The target is an ABC transporter ATP-binding protein, or possibly one domain of it; proteins of this family hydrolyse ATP to power transport across membranes.

Target sequence: MGRRDPLLPATSLHVNRGELLLATGRRQDHRTALALVLSGRMKATGGLITWDGSERIKPRRLASALVDSPGVNEPEQHLSVRDLVTEDLALVPRRYRGALLSNPWLKVNSFEDIAGLWTEQLDPGRRLELLTALALANPRTDLLVVDSPDRHGADESEWLPGLQRLAFDGGRPLAVVATVGALPTSWDGPSAAIGNAAAGDAATGNAAETAELETEVAK

The site combines several helices with the loops between them, and its chemistry is mixed. Target residues R41, K43, K58, R61 and R95 make one part strongly basic, while E76, E87 and D88 form an acidic patch. L36, M42, I57, L62, L84 and L91 supply greasy surface, and G71, V72 and N73 lie in a loop.

The binder is a minibinder of 64 residues with three helices. Everything below, structures and outcomes alike, was computed; nothing was tested at the bench, so whether any of these designs binds is unknown.

Starting binder: MDDLEKYLETLIKNLEETDVEVIKMALKIIREEYSKAKNEKERKERNDTIKEQIEEVIERFSVD

The predicted pose of the binder on its target:
């Protein structure tokens, strides 16, 4: 019986609030592992991760949201949008919870047209808009980690402009990292290849021993 | 009040202590397991399995 042991290859990246960084990797398990580590939901096996000058995992987890990660927090296929919104809004801690209940929230955010649909019925662009809006319903979220938004279709127009707007155009200081299978040809912004800190071993593979991961946010 | 419901209230009560992603996964586990039950008796019989699966998620996402 073969044994899969998905290690996160040593990866170095840096993202600031106001930036979208694309982290590239062909393997879904690498992309998801990075997303879990950055959002404070998995320990790195080595290296250093800082957020606002701190190495503490729990503050990073509380400041971050993991969005639509395959095998982790993808919405159930037959959960209605209205039910998903109701559930997610109820999970914002009471002291941070906004005043809006599900139906007013759907209206203010222009999701009334999809409220009765199942999440599997959403086109990829609307799915991403909904899930990122829900992630930002917690006002403490400063780091958005989006796992593999390119997996639903080939065209970058389904996910890239929306993520750019979240990072660049918000009045809220937000850092955005998206893991992707390949860089869009149009992308000339920040990027990092998963495994890029293992480059001295690229041909011979020593990733488990050189698993170093750094994330910094500076304002 | 169902024993599972009491367990879930404890998890939700401590939202800053319990990662919201763990709670979302718990809700997903409950819906999946209960979808296999044909009546209330079968539903209650699945509660121990559900609790075990939720505890595994809690441990998986523990970073302390």
């Amino acid at each position: 019986m073969g044994r899969r042991d998905p290690l996160l290859p040593a990866t170095s990246l840096h993202v600031n609030r106001g930036e979208l960084l694309l982290a590239t990797g062909r393997r879904q398990d690498h992309r998801t592992a990075l997303a879990l580590v950055l959002s404070g939901r998995m320990k790195a096996t080595g290296g250093l991760i800082t957020w606002d000058g701190s190495e503490r995992i729990k503050p990073r987890r509380l400041a971050s949201a993991l969005v639509d990660s395959p095998g982790v927090n993808e919405p159930e296929q037959h959960l209605s949008v209205r039910d998903l919104v109701t559930e997610d809004l109820a999970l914002v801690p009471r002291r941070y919870r906004g005043a809006l209940l599900s139906n007013p929230w759907l209206k203010v955010n222009s999701f009334e047209d999809i409220a009765g649909l199942w999440t599997e019925q959403l086109d990829p662009g609307r799915r991403l808009e909904l899930l990122t809006a829900l992630a930002l319903a917690n006002p403490r979220t400063d780091l958005l980690v989006v796992d593999s938004p390119d997996r639903h279709g080939a065209d970058e127009s389904e996910w890239l402009p929306g993520l750019q707007r979240l990072a660049f155009d918000g009045g809220r200081p937000l850092a955005v990292v998206a893991t992707v299978g390949a860089l869009p040809t149009s992308w000339d912004g920040p990027s990092a290849a998963i495994g890029n800190a293992a480059a001295g071993d690229a041909a011979t593979g020593n990733a488990a021993e050189t698993a170093e991961l750094e994330t910094e946010v500076a304002k | 009040m169902d024993d599972l419901e009491k367990y879930l209230e404890t998890l939700i009560k401590n939202l800053e202590e319990t990662d919201v992603e763990v709670i979302k996964m718990a809700l997903k586990i409950i819906r999946e397991e209960y979808s296999k039950a044909k009546n209330e008796k079968e539903r209650k019989e699945r509660n121990d399995t559900i609790k075990e699966q939720i505890e595994e998620v809690i441990e998986r996402f523990s970073v302390d």

In the starting model, the loop between helices 1 and 2 faced the basic part: binder E16 paired with R95, E17 with K58 and D19 with R41, while L15 lay against L91 and P93. On helix 2, E21 touched R41 and hydrogen-bonded to N73, I23 met L91, K24 paired with D88, L27 and K28 rested on E87 and E76, and R31 made salt bridges to both of those acids. F61 on helix 3 sat against R41 and V72, and V63, in the tail, reached R41, M42, K43 and I57.

The first mutant carried E21D+F61Y, and it ranked lower than the starting design. D21, one carbon shorter than the glutamate, kept the hydrogen bond to N73 and formed a salt bridge with R41. Y61 left R41 and V72 for L36 and M42. The added hydroxyl may have suited those greasy neighbours poorly, but the two changes were not separated. The starting design stayed the best so far.

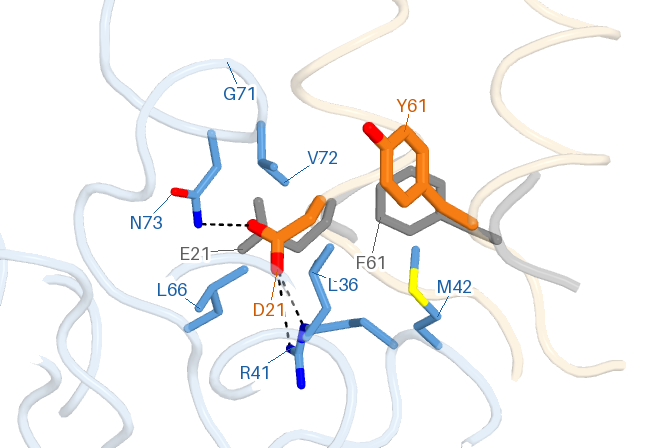
Close-up of E21D and F61Y, with the old side chains gray, the new ones orange and target residues including R41, M42, V72 and N73 blue. Here and below, any dashes link polar atoms that lie close in one sampled model; the text goes by what most predictions agree on, which may be fewer bonds.

E16Y+E21D came next, again on the starting design, and its rank was about the same. In the loop, E16 had paired with R95; Y16 instead hydrogen-bonded to R97 and to the backbone of A90, V92 and R94, and lay against L91 and P93. The binder shifted as a whole: E17 took over the pairing with R95, while D19 lost its salt bridge with R41. The new contacts probably just offset the lost ones. Neither mutation was carried forward.

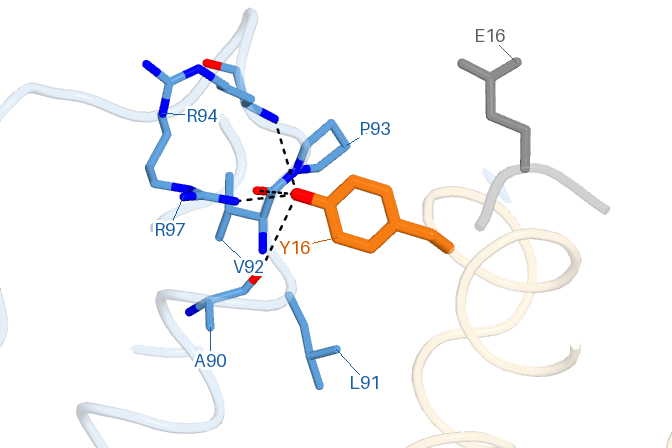
Close-up of E16Y, with the old binder laid onto the new pose and target residues A90 to R94 and R97 drawn.

Then came E21K+K28E, two charge reversals on helix 2, and predicted affinity was far lower. E21 had been touching R41 and bonding to N73, and K28 had been resting on E76. The model gave no pose reliable enough to show what replaced those contacts. Like charges offer a plausible reason, since the mutant sets a lysine near R41 and a glutamate near E76. The starting design remained the best so far.

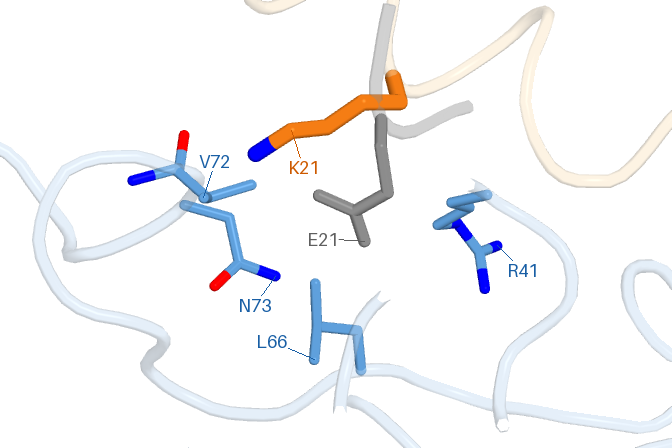
Close-up of E21K, with the mutant laid onto the earlier design's pose and target residues R41, L66, V72 and N73 drawn.

With E21Q+I23S, still on helix 2, the mutant ranked far lower. Q21 kept the hydrogen bond to N73 but no longer touched R41. S23 still met L91, though with a small polar side chain where isoleucine had offered a larger greasy one. That loss of hydrophobic surface against a leucine may account for much of the drop, but the pair was only tried together. Both mutations were dropped.

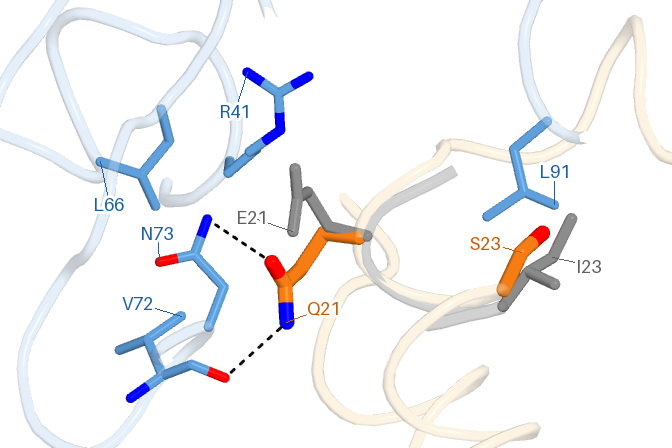
Close-up of E21Q and I23S beside target residues R41, L66, V72, N73 and L91.

V20S+R31Q changed the start of helix 2 and a position further along it, and the result was ranked far lower. V20 had only grazed L91, whereas R31 had held salt bridges to both E76 and E87. Glutamine carries no charge and cannot make those pairs, which is the likelier source of the loss. The mutant's own pose was too uncertain to confirm it, and the best design so far was unchanged.

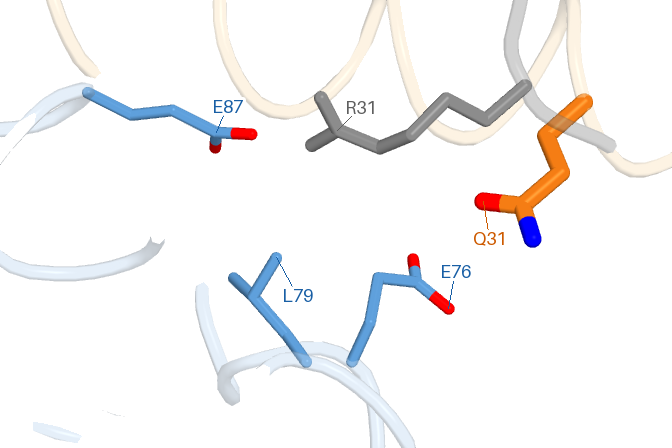
Close-up of R31Q beside target residues E76, L79 and E87.

M25Q+L27F, both on helix 2, ranked higher than the starting design. M25 had made only slight contact with V72; Q25 hydrogen-bonded to that residue's backbone. F27 stayed against E87, as the leucine had. Elsewhere, E16 gained a hydrogen bond from its own backbone to R61, while K24 lost its salt bridge with D88 and V63 let go of K43. A polar side chain reaching exposed backbone is a reasonable explanation, though the gain can't be assigned to either mutation alone. Both were carried forward, and this became the best design so far.

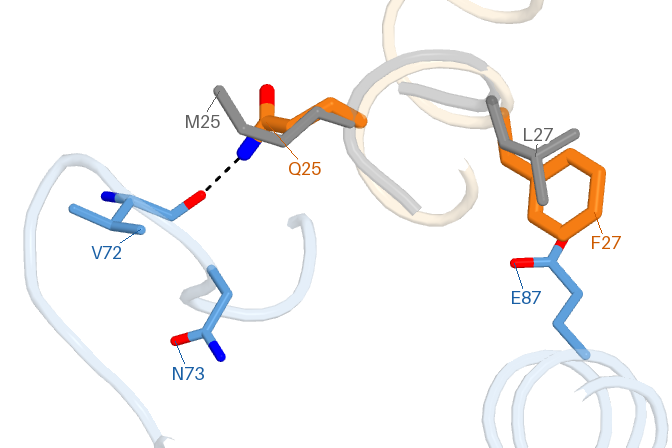
Close-up of M25Q and L27F beside target residues V72, N73 and E87.

Built on that design, Q25I+K28Y had a far lower predicted affinity. I25 cannot form the side-chain hydrogen bond to the backbone of V72, and it lay against N73 instead. Y28 still touched E76 and added P75, but the lysine's positive charge beside that acid was gone. K24 regained its salt bridge with D88, and R60 hydrogen-bonded to the backbone of G71, yet neither made up the difference. Losing polar and charged partners is the likely cause, with the share of each mutation unknown. Q25 and K28 were kept.

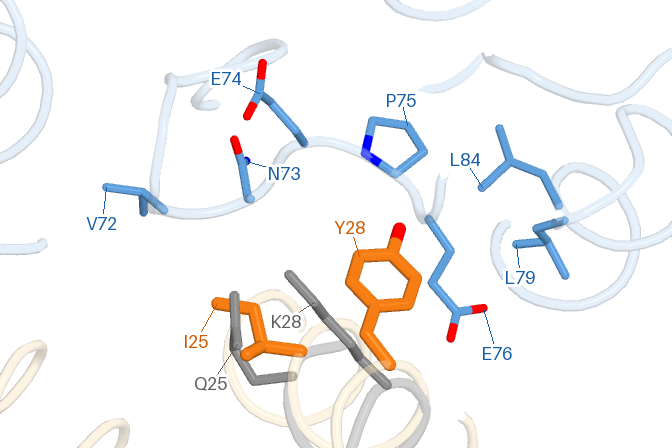
Close-up of Q25I and K28Y beside target residues including V72, N73, P75 and E76.

Y7F+L15I was a conservative pair, and its rank was essentially unchanged. Position 7, on helix 1, had no lasting contact with the target before or after. In the loop, I15 touched L91 just as L15 had, as might be expected of two greasy side chains of equal size. Around them, K24 paired with D88 again and F27 reached L91, while D64 lost its salt bridge with K58. With no gain in rank, neither mutation was adopted.

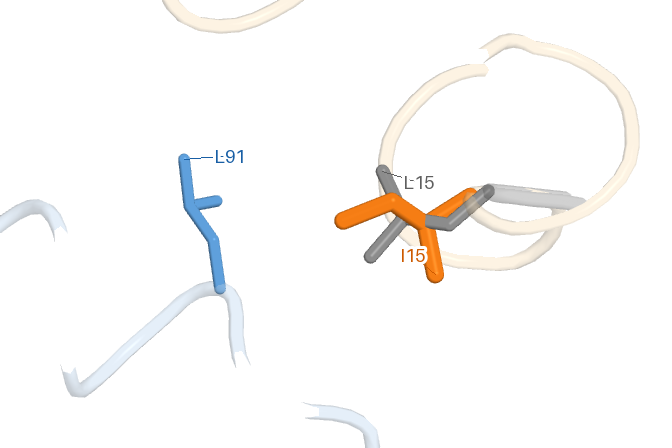
Close-up of L15I beside target residue L91.

K6R+E21V+I23V went onto the same design, and the mutant ranked higher. Position 6, on helix 1, made no lasting contact with the target in either form. V21 gave up the hydrogen bond to N73 but stayed against R41, and V23 stayed against L91. K24, between them and the acidic patch, now paired with both E87 and D88. Those extra charge pairs may have repaid the loss at N73, but which mutation mattered most is unresolved. All three were carried forward, making this the best design so far.

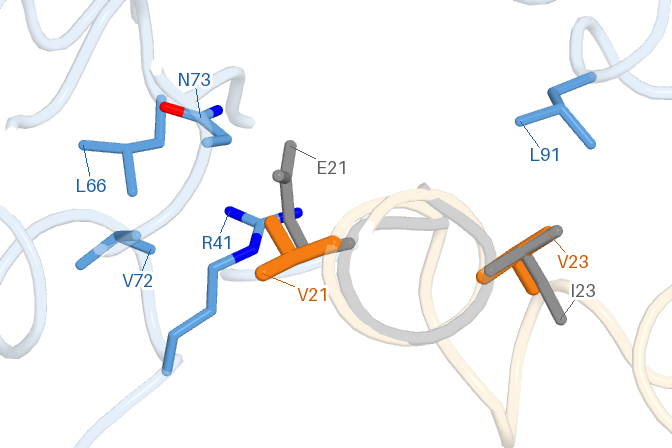
Close-up of E21V and I23V beside target residues R41, L66, V72, N73 and L91.

K28N+V63G+D64G then changed helix 2 and the tail together, and the mutant ranked lower. N28 still touched E76, but without a charge. V63 had covered R41, M42, I57 and K58, and D64 had paired with K58 while its backbone hydrogen-bonded to K43; the two glycines did little more than brush K43. Glycine has no side chain to fill a greasy surface or answer a lysine, so the tail probably contributed to the loss, alongside whatever K28N did. None of the three was kept.

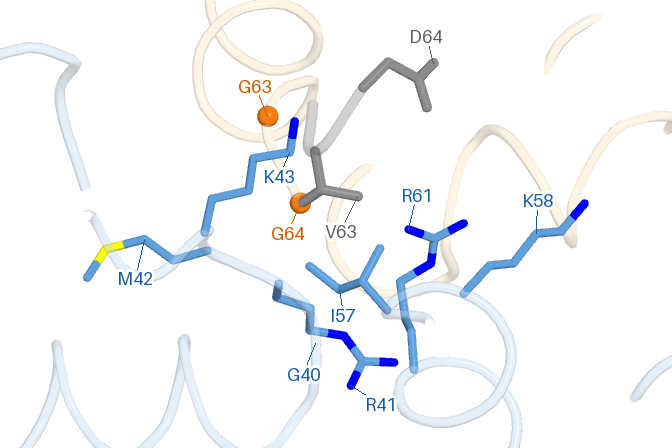
Close-up of V63G and D64G beside target residues including R41, M42, K43, I57 and K58.

D19Y+V20I, at the junction of the loop and helix 2, ranked far lower. D19 had held a salt bridge with R41 and touched R61; V20 had made only light contact with R41 and L91. Tyrosine is bulkier and lacks the negative charge that suits two arginines, which probably hurt. The prediction did not settle on a trustworthy placement, so the new contacts are unknown. D19 and V20 stayed.

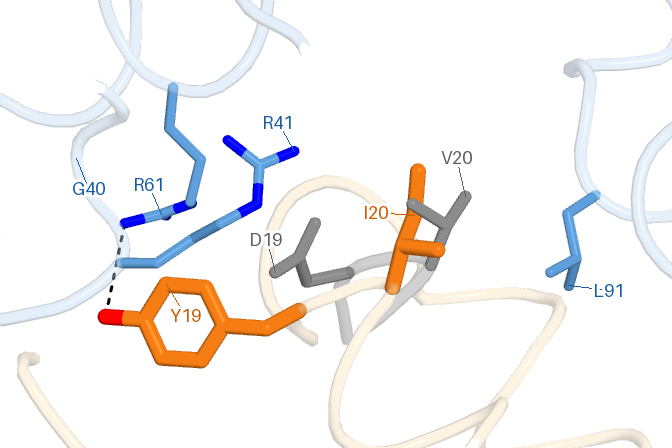
Close-up of D19Y and V20I beside target residues G40, R41, R61 and L91.

D19V+R31L removed a charge from each end of the interface, and predicted affinity was far lower. The aspartate had answered R41, and the arginine had answered E76 and E87; valine and leucine can do neither. Lost charge pairing is the natural inference, but with no dependable pose, and both positions altered, the damage can't be divided between them. The best design so far was again unchanged.

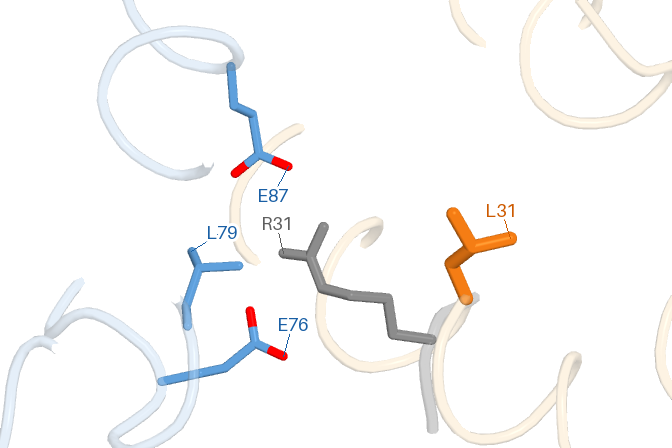
Close-up of R31L, with the mutant laid onto the earlier design's pose and target residues E76, L79 and E87 drawn.

K24Q+S35A, both on helix 2, left the rank about where it was. K24 had paired with E87 and D88 and lain along L91; Q24 instead hydrogen-bonded to N73 and D88. Those polar contacts seem to have stood in adequately for the charge. S35 had no lasting contact with the target, and nor did A35. Neither mutation was carried forward.

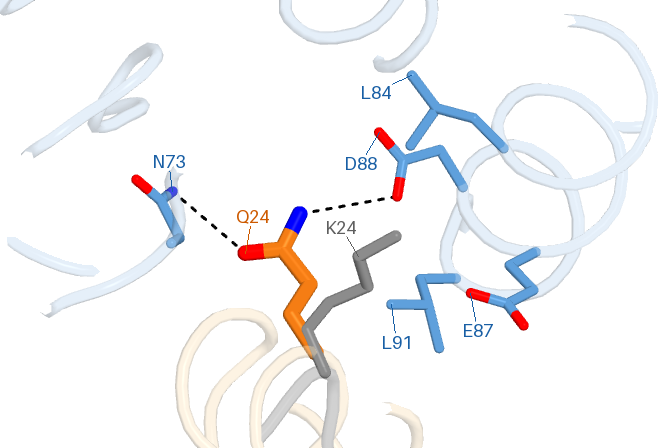
Close-up of K24Q beside target residues N73, L84, E87, D88 and L91.

L15F+V21A altered two greasy contacts, and the mutant ranked far lower. L15 had sat against L91, and V21 against R41. Phenylalanine is larger than leucine and may not fit the loop's place, while alanine offers less surface than valine. The model could not place this mutant with confidence, so the contacts do not show which change did the harm. L15 and V21 were retained.

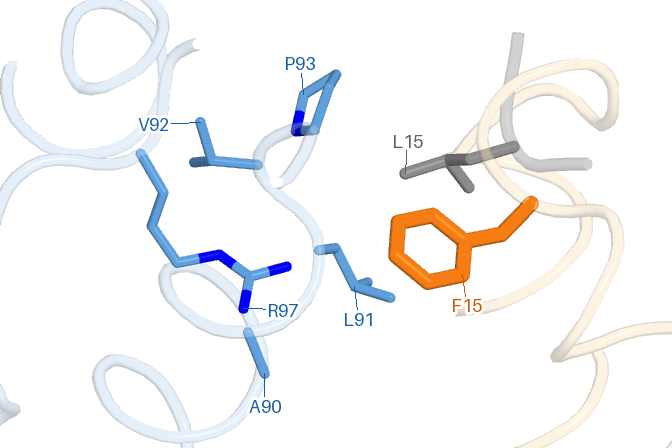
Close-up of L15F beside target residues A90, L91, V92, P93 and R97.

R31L+R60A, on helices 2 and 3, also ranked far lower. R31 again lost the charge that had paired with E76 and E87, while R60 had only skimmed G71 and V72. The missing salt bridges are the more likely cause, though R60A was never tried apart from R31L and the pose was unreliable. Neither mutation was accepted.

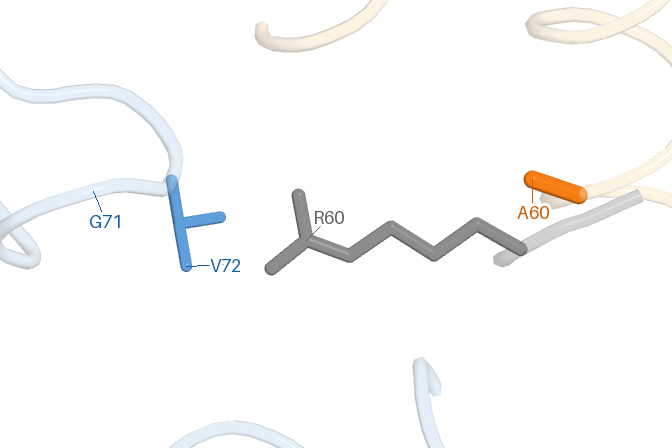
Close-up of R60A, with the mutant laid onto the earlier design's pose and target residues G71 and V72 drawn.

The best design overall is therefore the one carrying K6R, E21V, I23V, M25Q and L27F, and it ranked far higher than the starting design.

Final binder: MDDLERYLETLIKNLEETDVVVVKQAFKIIREEYSKAKNEKERKERNDTIKEQIEEVIERFSVD

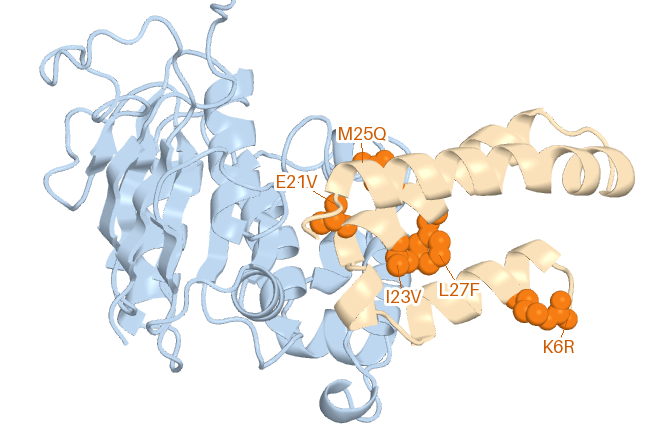
The whole final complex, with the target pale blue, the binder pale orange and the side chains that differ from the start shown as orange spheres.

The predictions favor a binder that matches the site's charges and covers its greasy patches. R31 is the clearest case: it pairs with E76 and E87, and every mutant that replaced it with glutamine or leucine ranked far lower, whatever the accompanying change. A positive charge there looks worth keeping. On the basic side, D19 answers R41, and both mutants that lost this acid did badly, though each had a second mutation.

Near L91, the predictions favor modest greasy side chains: leucine or isoleucine at 15, and valine or isoleucine at 23. Phenylalanine at 15 and serine at 23 appeared only in mutants that fared badly. Position 21, beside R41, accepted valine in the best design; lysine, glutamine and alanine there all came with large drops, and aspartate with none or a plain one, always alongside other changes. Glutamine at 25, reaching the backbone of V72, and phenylalanine at 27, by E87 and L91, arrived together in a mutant that ranked higher, and isoleucine at 25 came with a large loss.

Lysine at 28 suits E76, and none of its replacements helped, while position 24 seems to tolerate either lysine or glutamine. In the tail, V63 and D64 appear to be worth more than glycines. What to avoid, on this evidence, is placing like charges together, stripping the charged partners from the arginines or the acidic patch, and trading greasy contacts for small or polar side chains.